Engineer: This site on aminodeoxychorismate synthase component I, from unclassified Candidatus Hadarchaeia, mixes hydrophobic side chains with glycine-rich loops and charged groups. How does a 67-residue minibinder cover the greasy parts while accommodating the polar ones?

The target sequence is: MNSENTAILGPGWGLGKFLTFFENPVEVVIMKGSIRRFFRKLSTLLDDGLIGIGYFGYELSQDFLPVRFRANKLKIGIPPSAFMFFDGGAKISKMFVGKDGETKIEPTIEKREFLRMVERIKEYIAKGDVYEVNISQRFDFVSSCKPLEIFSNLIRAQPAPFTCFLDFSDFQIISGSMELFLKRNGKRIMTRPIKGTRPRHPNVRIDREMVKDLRESEKERAENLMIVDLMRNDLSKVCEFGSVRVTKLFEVEGFSTLYQMFSEVIGRLRNGMSLQDILVATFPPGSVTGAPKMRAMEIIEELEPHRREPYCGATAVVMPTGDFTMSVAIRTMAMRNGYGAFWVGGGITWDSDPEAEYDETVVKAVATCKALGLEKLEV

The starting binder is: NEEYEELKIFLSNLIKFFLMYLEAHKRKMKRTKDPEERKEVQELSKEIQKIQLKAMRDVIEMMKEVQ

Modelled complex:
Amino acid sequence: MNSENTAILGPGWGLGKFLTFFENPVEVVIMKGSIRRFFRKLSTLLDDGLIGIGYFGYELSQDFLPVRFRANKLKIGIPPSAFMFFDGGAKISKMFVGKDGETKIEPTIEKREFLRMVERIKEYIAKGDVYEVNISQRFDFVSSCKPLEIFSNLIRAQPAPFTCFLDFSDFQIISGSMELFLKRNGKRIMTRPIKGTRPRHPNVRIDREMVKDLRESEKERAENLMIVDLMRNDLSKVCEFGSVRVTKLFEVEGFSTLYQMFSEVIGRLRNGMSLQDILVATFPPGSVTGAPKMRAMEIIEELEPHRREPYCGATAVVMPTGDFTMSVAIRTMAMRNGYGAFWVGGGITWDSDPEAEYDETVVKAVATCKALGLEKLEV
Amino acid sequence: NEEYEELKIFLSNLIKFFLMYLEAHKRKMKRTKDPEERKEVQELSKEIQKIQLKAMRDVIEMMKEVQ
């Protein structure tokens, strides 16, 4: 199967319960230089009635916020943003099974370096700079598997609502995200931050205890409320005065494999708010940076030796009406010519244990490793 | 039948895409004044509409096979 210039979307995008395939785009737009020119081109294609599917990379935030990214960081070098535009002739298909291949994964930092990063963050928390910082490590890989096969294996290893495969020919984005960033319908805008996850259990009694434990967790509630507060502030910048509301708080939702705590914030957009205006106010997602966002991003840039690129940005579907859905680009890989990277991170708070946080990143990487043909990280 | 209901939802989305495109085309034609440019817009639109209608027909065929 030739996957060049293809977008594949999972069920959470609202286009169906199957994988939705978009092929043979009318146009591909790569961000080069001017952000104004880029968004103008997107707007023109949407006005022509086309559907845009693409991503906004984490470092695109330097065009929205007073943040600087150092030049000498490790990167694959994909564009800050790119979109494919389609005429809406989508197809549906059932899930498929990818082929196994040979993959070699290498960490970009040692365990000791990760532990020092966690200790530094705790020092910043103790000084009062931040409440939380989401810190990550990058893994490089070489794989004989085709990008589409890796995507198929990722879906099989851990199904998720906002799965997304973007093949721009020269490079590919593979995302297994479970988290909504933003959804716009007309003047209504919504976000649904997630904090706290518990596994489901076959035993009914134990399964009920998982829900109860999650629902009653003071730690999970505090962390979720922090992100809710960030999103309320961000949305207020583009919404009508007094229209931003928390409509769900500390709700627990069940899926086939797990429970998640989420909250929901909505607002009514002011007239004339463009896609770019909304991103300037809200990007990157607070749930994957920290609180306060700007200070957390400065600390991330100080400590991480790598670029995030697609990781902790957003993947997006944008409709000709201006409606859109964006995911938080977590559990996300980037590939180019058999070479790729993925990132694993977590939120660091005052009571975080460095060893435990490192071990958590290894656990979080399991689905990605399985997508690459491995059982787990060997570190 | 769950597969049939899924195909109905997908068909509904394809119809929505088609209607959105028709509205966008109408607006583009209204603002396009140059005769040669108007001709190019019309020809491209005819081609895109054919693709969209084919996608709808294919889904309808799949729905018939599932029944």

Analyst: Every structure and binding effect we discuss is inferred by computation, not observed. The starting design is our first incumbent, the best so far, and it has no reliable placement on the target.

Engineer: Does E3D/F17R/R31A/I51M in the binder reduce binding?

Analyst: Yes, predicted binding drops. The first three mutations lie in helix 1 and the last in helix 2. Neither design docks convincingly, so contacts cannot explain the drop or single out a mutation.

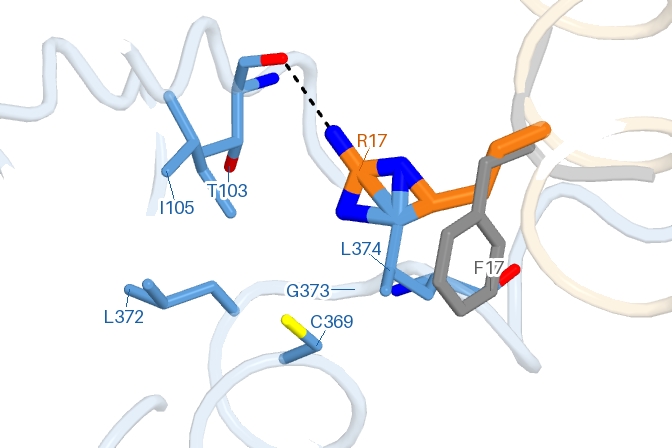
F17R, with the old binder laid onto the new pose near target T103, I105, C369 and L372; the old side chain is gray, the new one orange and target residues blue. Only one of the repeated predictions is pictured each time, with dashes for its possible hydrogen bonds; some don't hold up in repeat predictions, and the text doesn't count them.

Engineer: Assuming the F10V variant were built, would it beat the incumbent?

Analyst: Probably not; it is predicted to fall short. Valine offers less hydrophobic surface than phenylalanine at this helix 1 position, but with both placements uncertain, that explanation is tentative.

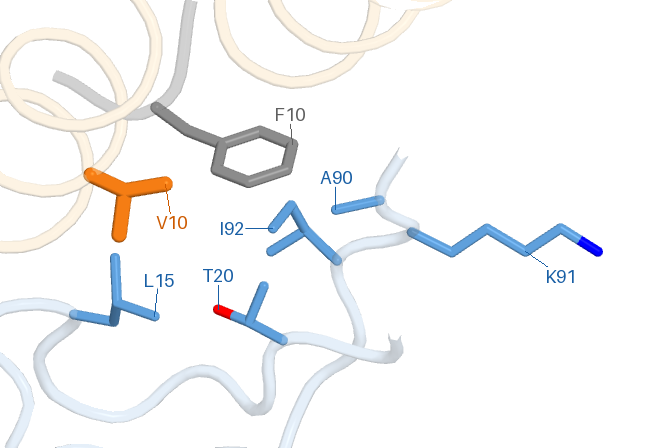
F10V beside target L15, T20, A90, K91 and I92.

Engineer: I9F: keep or toss, binding-wise?

Analyst: Keep; predicted binding improves greatly. The binder now has a definite placement, with F9 in helix 1 lying against target G14, L15 and G16. Glycines leave the backbone accessible, and a flat ring plausibly covers it better than branched isoleucine. This becomes the incumbent.

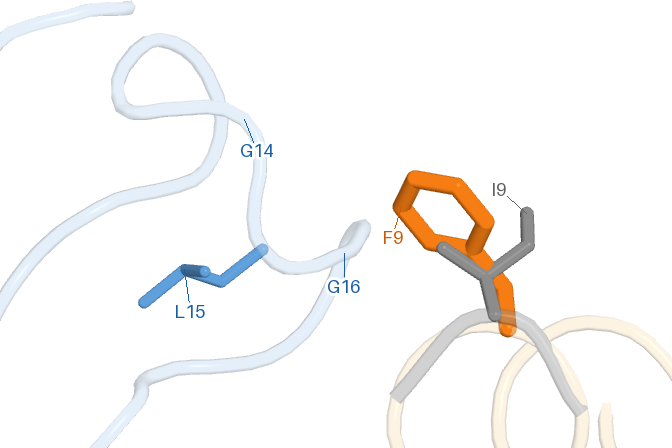
I9F beside target G14, L15 and G16.

Engineer: Is the M20W variant a stronger binder than the incumbent?

Analyst: No, it is predicted to be much weaker. Binder M20, in helix 1, rests against target M319, P320 and T321, and with tryptophan the docking becomes uncertain. In this sequence, a rigid ring may fit that loop less readily than flexible methionine.

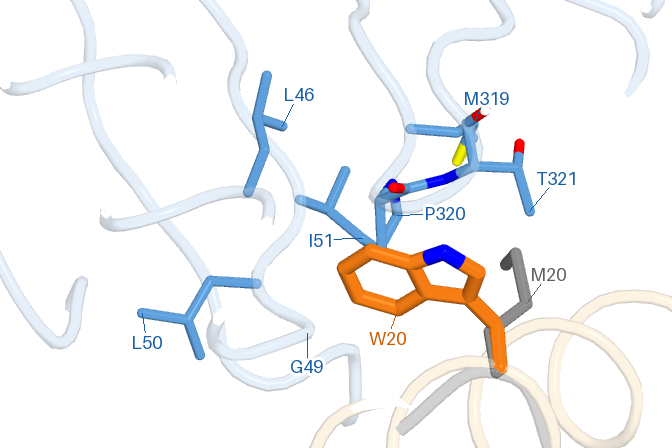
M20W laid onto the earlier pose, near target G49, I51, M319, P320 and T321.

Engineer: Does Q52T strengthen binding?

Analyst: No, computed binding gets far weaker. Binder Q52, in helix 2, hydrogen-bonds to the backbone of target D87, whereas the variant has no dependable placement. Threonine is probably too short to reach that loop in the same way.

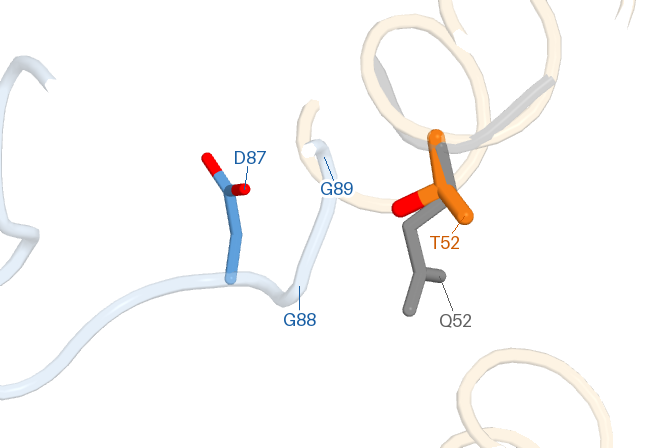
Q52T laid onto the earlier pose, beside target D87, G88 and G89.

Engineer: Does E2K/E3Y/F17Y/A24F reduce binding?

Analyst: Yes, the prediction is a large loss, and the binder no longer settles in place. In the incumbent's helix 1, E2 forms a salt bridge with target K17, while E3 pairs with target K94 and touches target F18. Binder F17 sits among target L15, F22, I51, G88 and M319, and binder A24 grazes target D47, D48 and G49. Lost charge pairs, a buried hydroxyl or crowding could each hurt, but their effects cannot be separated.

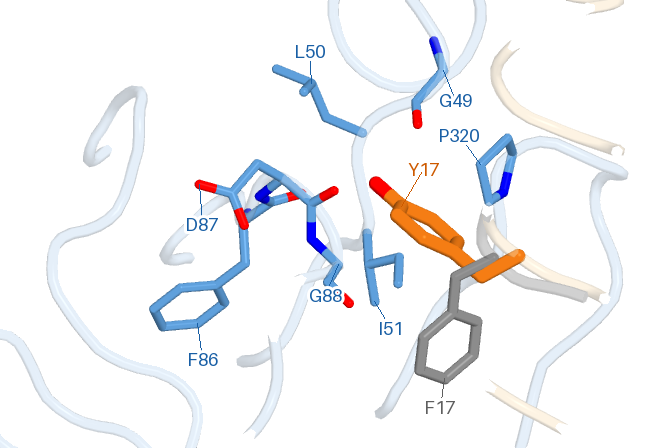
F17Y laid onto the earlier pose, near target G49, I51, F86, G88 and P320.

Engineer: If the R31N variant were built, would it beat the incumbent?

Analyst: Probably not; it is expected to fall far short. Binder R31, in helix 1, forms a salt bridge with target D48, while asparagine makes no lasting contact. Arginine's reach and positive charge both seem suited to that acid.

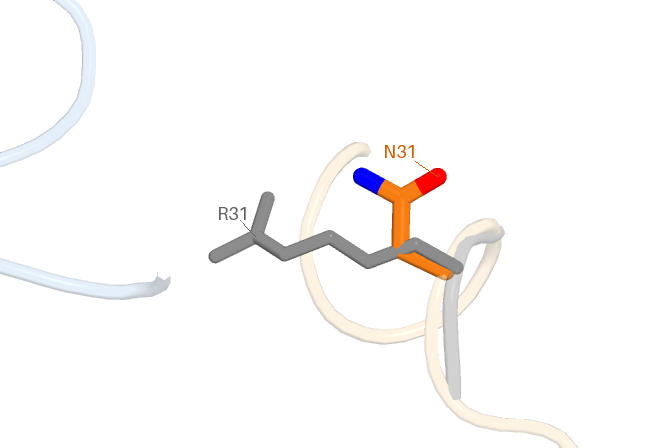
R31N, with the old binder laid onto the new pose and no target residue close enough to draw.

Engineer: M20H: keep or toss?

Analyst: Toss; modelled binding worsens sharply. Histidine retains methionine's contacts with target M319, P320 and T321, adds target D323 and hydrogen-bonds to T321. Elsewhere, though, binder E3 leaves target F18, binder L14 leaves target A90, and binder R31 loses its salt bridge. The local gain may come at the expense of the helix's overall fit.

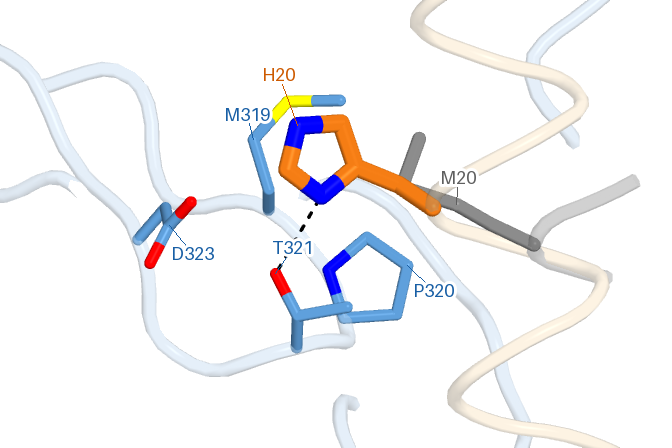
M20H beside target M319, P320, T321 and D323.

Engineer: Is the E6Y variant a stronger binder than the incumbent?

Analyst: No, far weaker by prediction. Binder E6, in helix 1, lies against target K17 and F18 and hydrogen-bonds to the K17 backbone. With tyrosine, no clear docking emerges. A bulky ring probably cannot reproduce the carboxylate's bonding geometry.

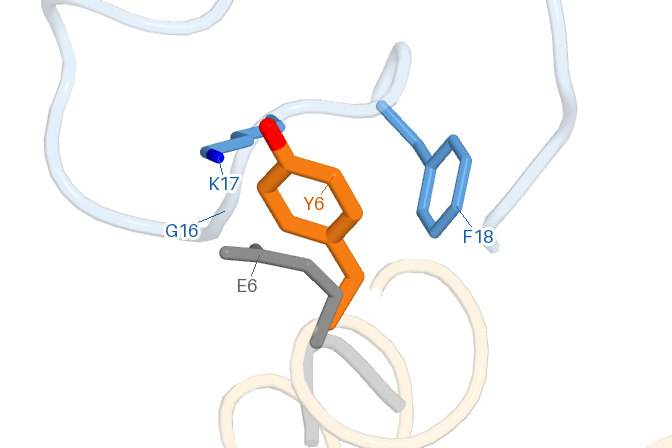
E6Y laid onto the earlier pose, beside target G16, K17 and F18.

Engineer: Does F9E strengthen binding?

Analyst: No, predicted binding gets much weaker. The ring covering target G14, L15 and G16 is gone, and the placement turns uncertain, as it is with isoleucine. That suggests this loop prefers an aromatic face to either a charge or a branched aliphatic group.

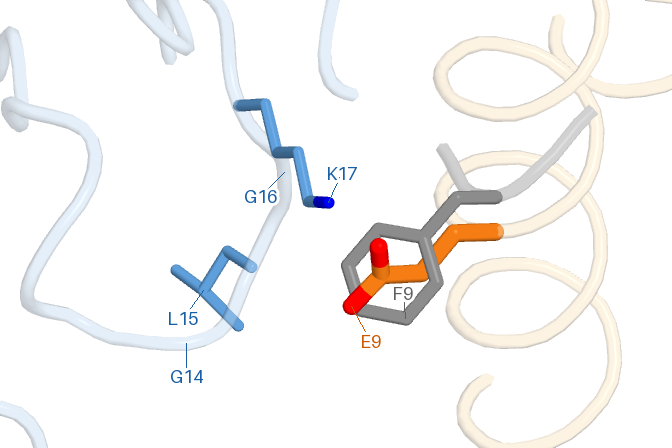
F9E near target G14, L15, G16 and K17.

Engineer: Does F17W reduce binding?

Analyst: No, it increases predicted binding. Tryptophan keeps phenylalanine's contacts with target F22, I51, G88 and M319, though not L15. Binder E6 gains contact with target L15 and G16, including a hydrogen bond to the G16 backbone, while binder F9, N13 and L14 lose touch with target G16, L15 and A90, respectively. The larger ring may fill the hydrophobic patch better, although the contact changes are mixed. The incumbent now carries I9F/F17W.

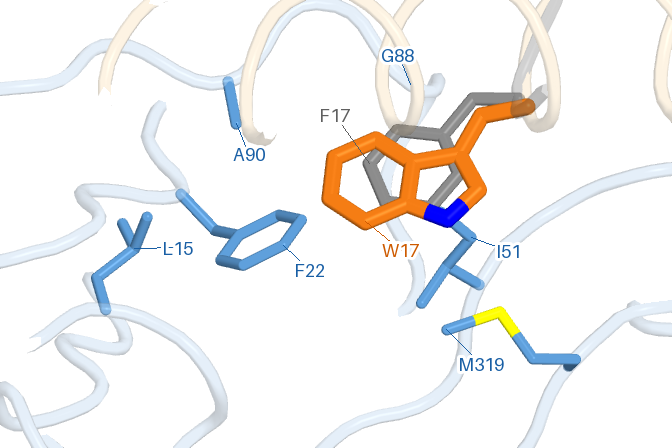
F17W among target L15, F22, I51, G88, A90 and M319.

Engineer: Assuming the A24I variant were built, would it beat that incumbent?

Analyst: Probably not; its computed binding is weaker. Alanine only brushes target D47, D48 and G49, whereas isoleucine presses against target G49 and P320. Binder M20 gains target M319, binder I51 gains target D87, and binder Q52 hydrogen-bonds to the D87 backbone. However, Q52 loses target G88, and binder K28 loses target D48. Extra bulk may shift the helices, but the contacts do not clearly explain the loss.

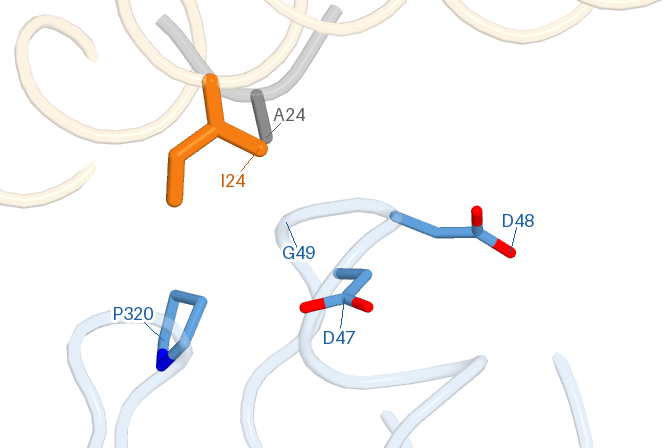
A24I beside target D47, D48, G49 and P320.

Engineer: W17F/S45G/E47K/Q52D: keep or toss?

Analyst: Toss; predicted binding worsens greatly, and the docking is unreliable. This undoes the favorable tryptophan and replaces binder Q52, which touches target G88, with an acid that target D87 might repel. Binder S45 and E47, in helix 2, have no persistent target contact, though glycine could loosen that helix. No one mutation can take the blame.

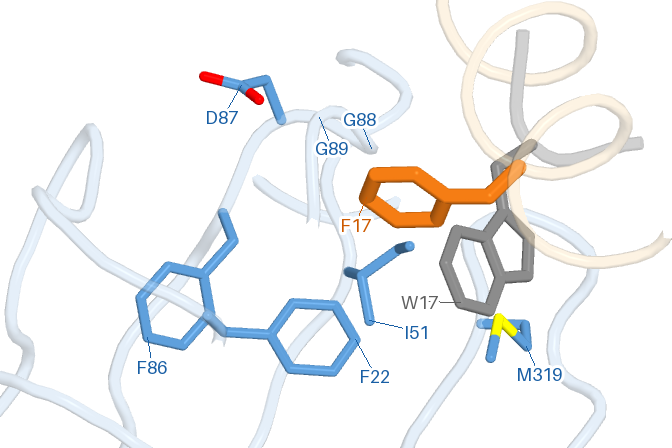
W17F laid onto the earlier pose, near target F22, I51, G88 and M319.

Engineer: Is the M20W/Q42L/E47K/I51R variant a stronger binder than the incumbent?

Analyst: Yes, it is predicted to be stronger, and all four mutations stay. In helix 2, binder I51 only skims target D87 and G89, whereas R51 forms a salt bridge with D87. Binder W20 covers target M319 as well as P320 and T321, which methionine touches in the incumbent. Binder positions 42 and 47 make no sustained contact before or after. Elsewhere, binder F9, W17 and Q52 gain target G16, L15 and D87, respectively. Binder E3 loses target F18, and binder E6 loses target L15 and its bond to target G16.

The salt bridge is a plausible contributor, but no design isolates it. Since M20W alone hurts an earlier incumbent, tolerance for it apparently depends on the surrounding sequence.

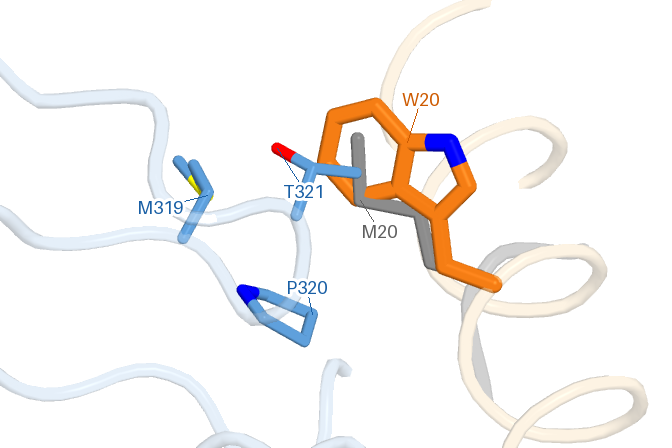
M20W beside target M319, P320 and T321.

Engineer: Which design comes out best overall?

Analyst: That one, carrying I9F/F17W/M20W/Q42L/E47K/I51R. It is predicted to bind far better than the start, with a confidently modelled interface.

Its sequence is: NEEYEELKFFLSNLIKWFLWYLEAHKRKMKRTKDPEERKEVLELSKKIQKRQLKAMRDVIEMMKEVQ

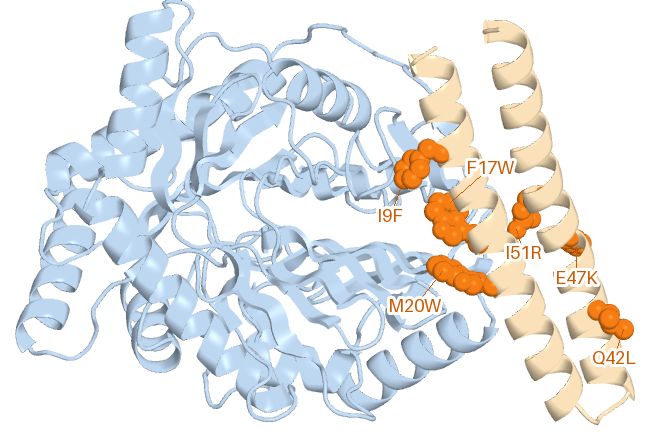
The final complex, with the target pale blue, the binder pale orange and side chains that differ from the start as orange spheres.

Engineer: So what does this target want from a binder?

Analyst: The predictions favor aromatic side chains along helix 1, most clearly phenylalanine at 9 over the target's G14 to G16 loop and tryptophan at 17 against target F22, I51 and M319. Binder F10 extends that surface to target T20, A90 and I92. Binder position 20 suits methionine, or tryptophan in some sequence contexts.

Around these, they favor long polar side chains. Binder E2 and E3 pair with target K17 and K94, and binder E6 bonds to the target backbone. Binder K28 and R31 meet target D48, while helix 2 brings R51 and Q52 to target D87.

They argue against losing the rings at binder positions 9 and 10, shortening R31 or Q52, or placing tyrosine at 6, histidine at 20 or isoleucine at 24. Those last two add local contacts yet lower predicted binding, so each mutation needs judging across the whole interface.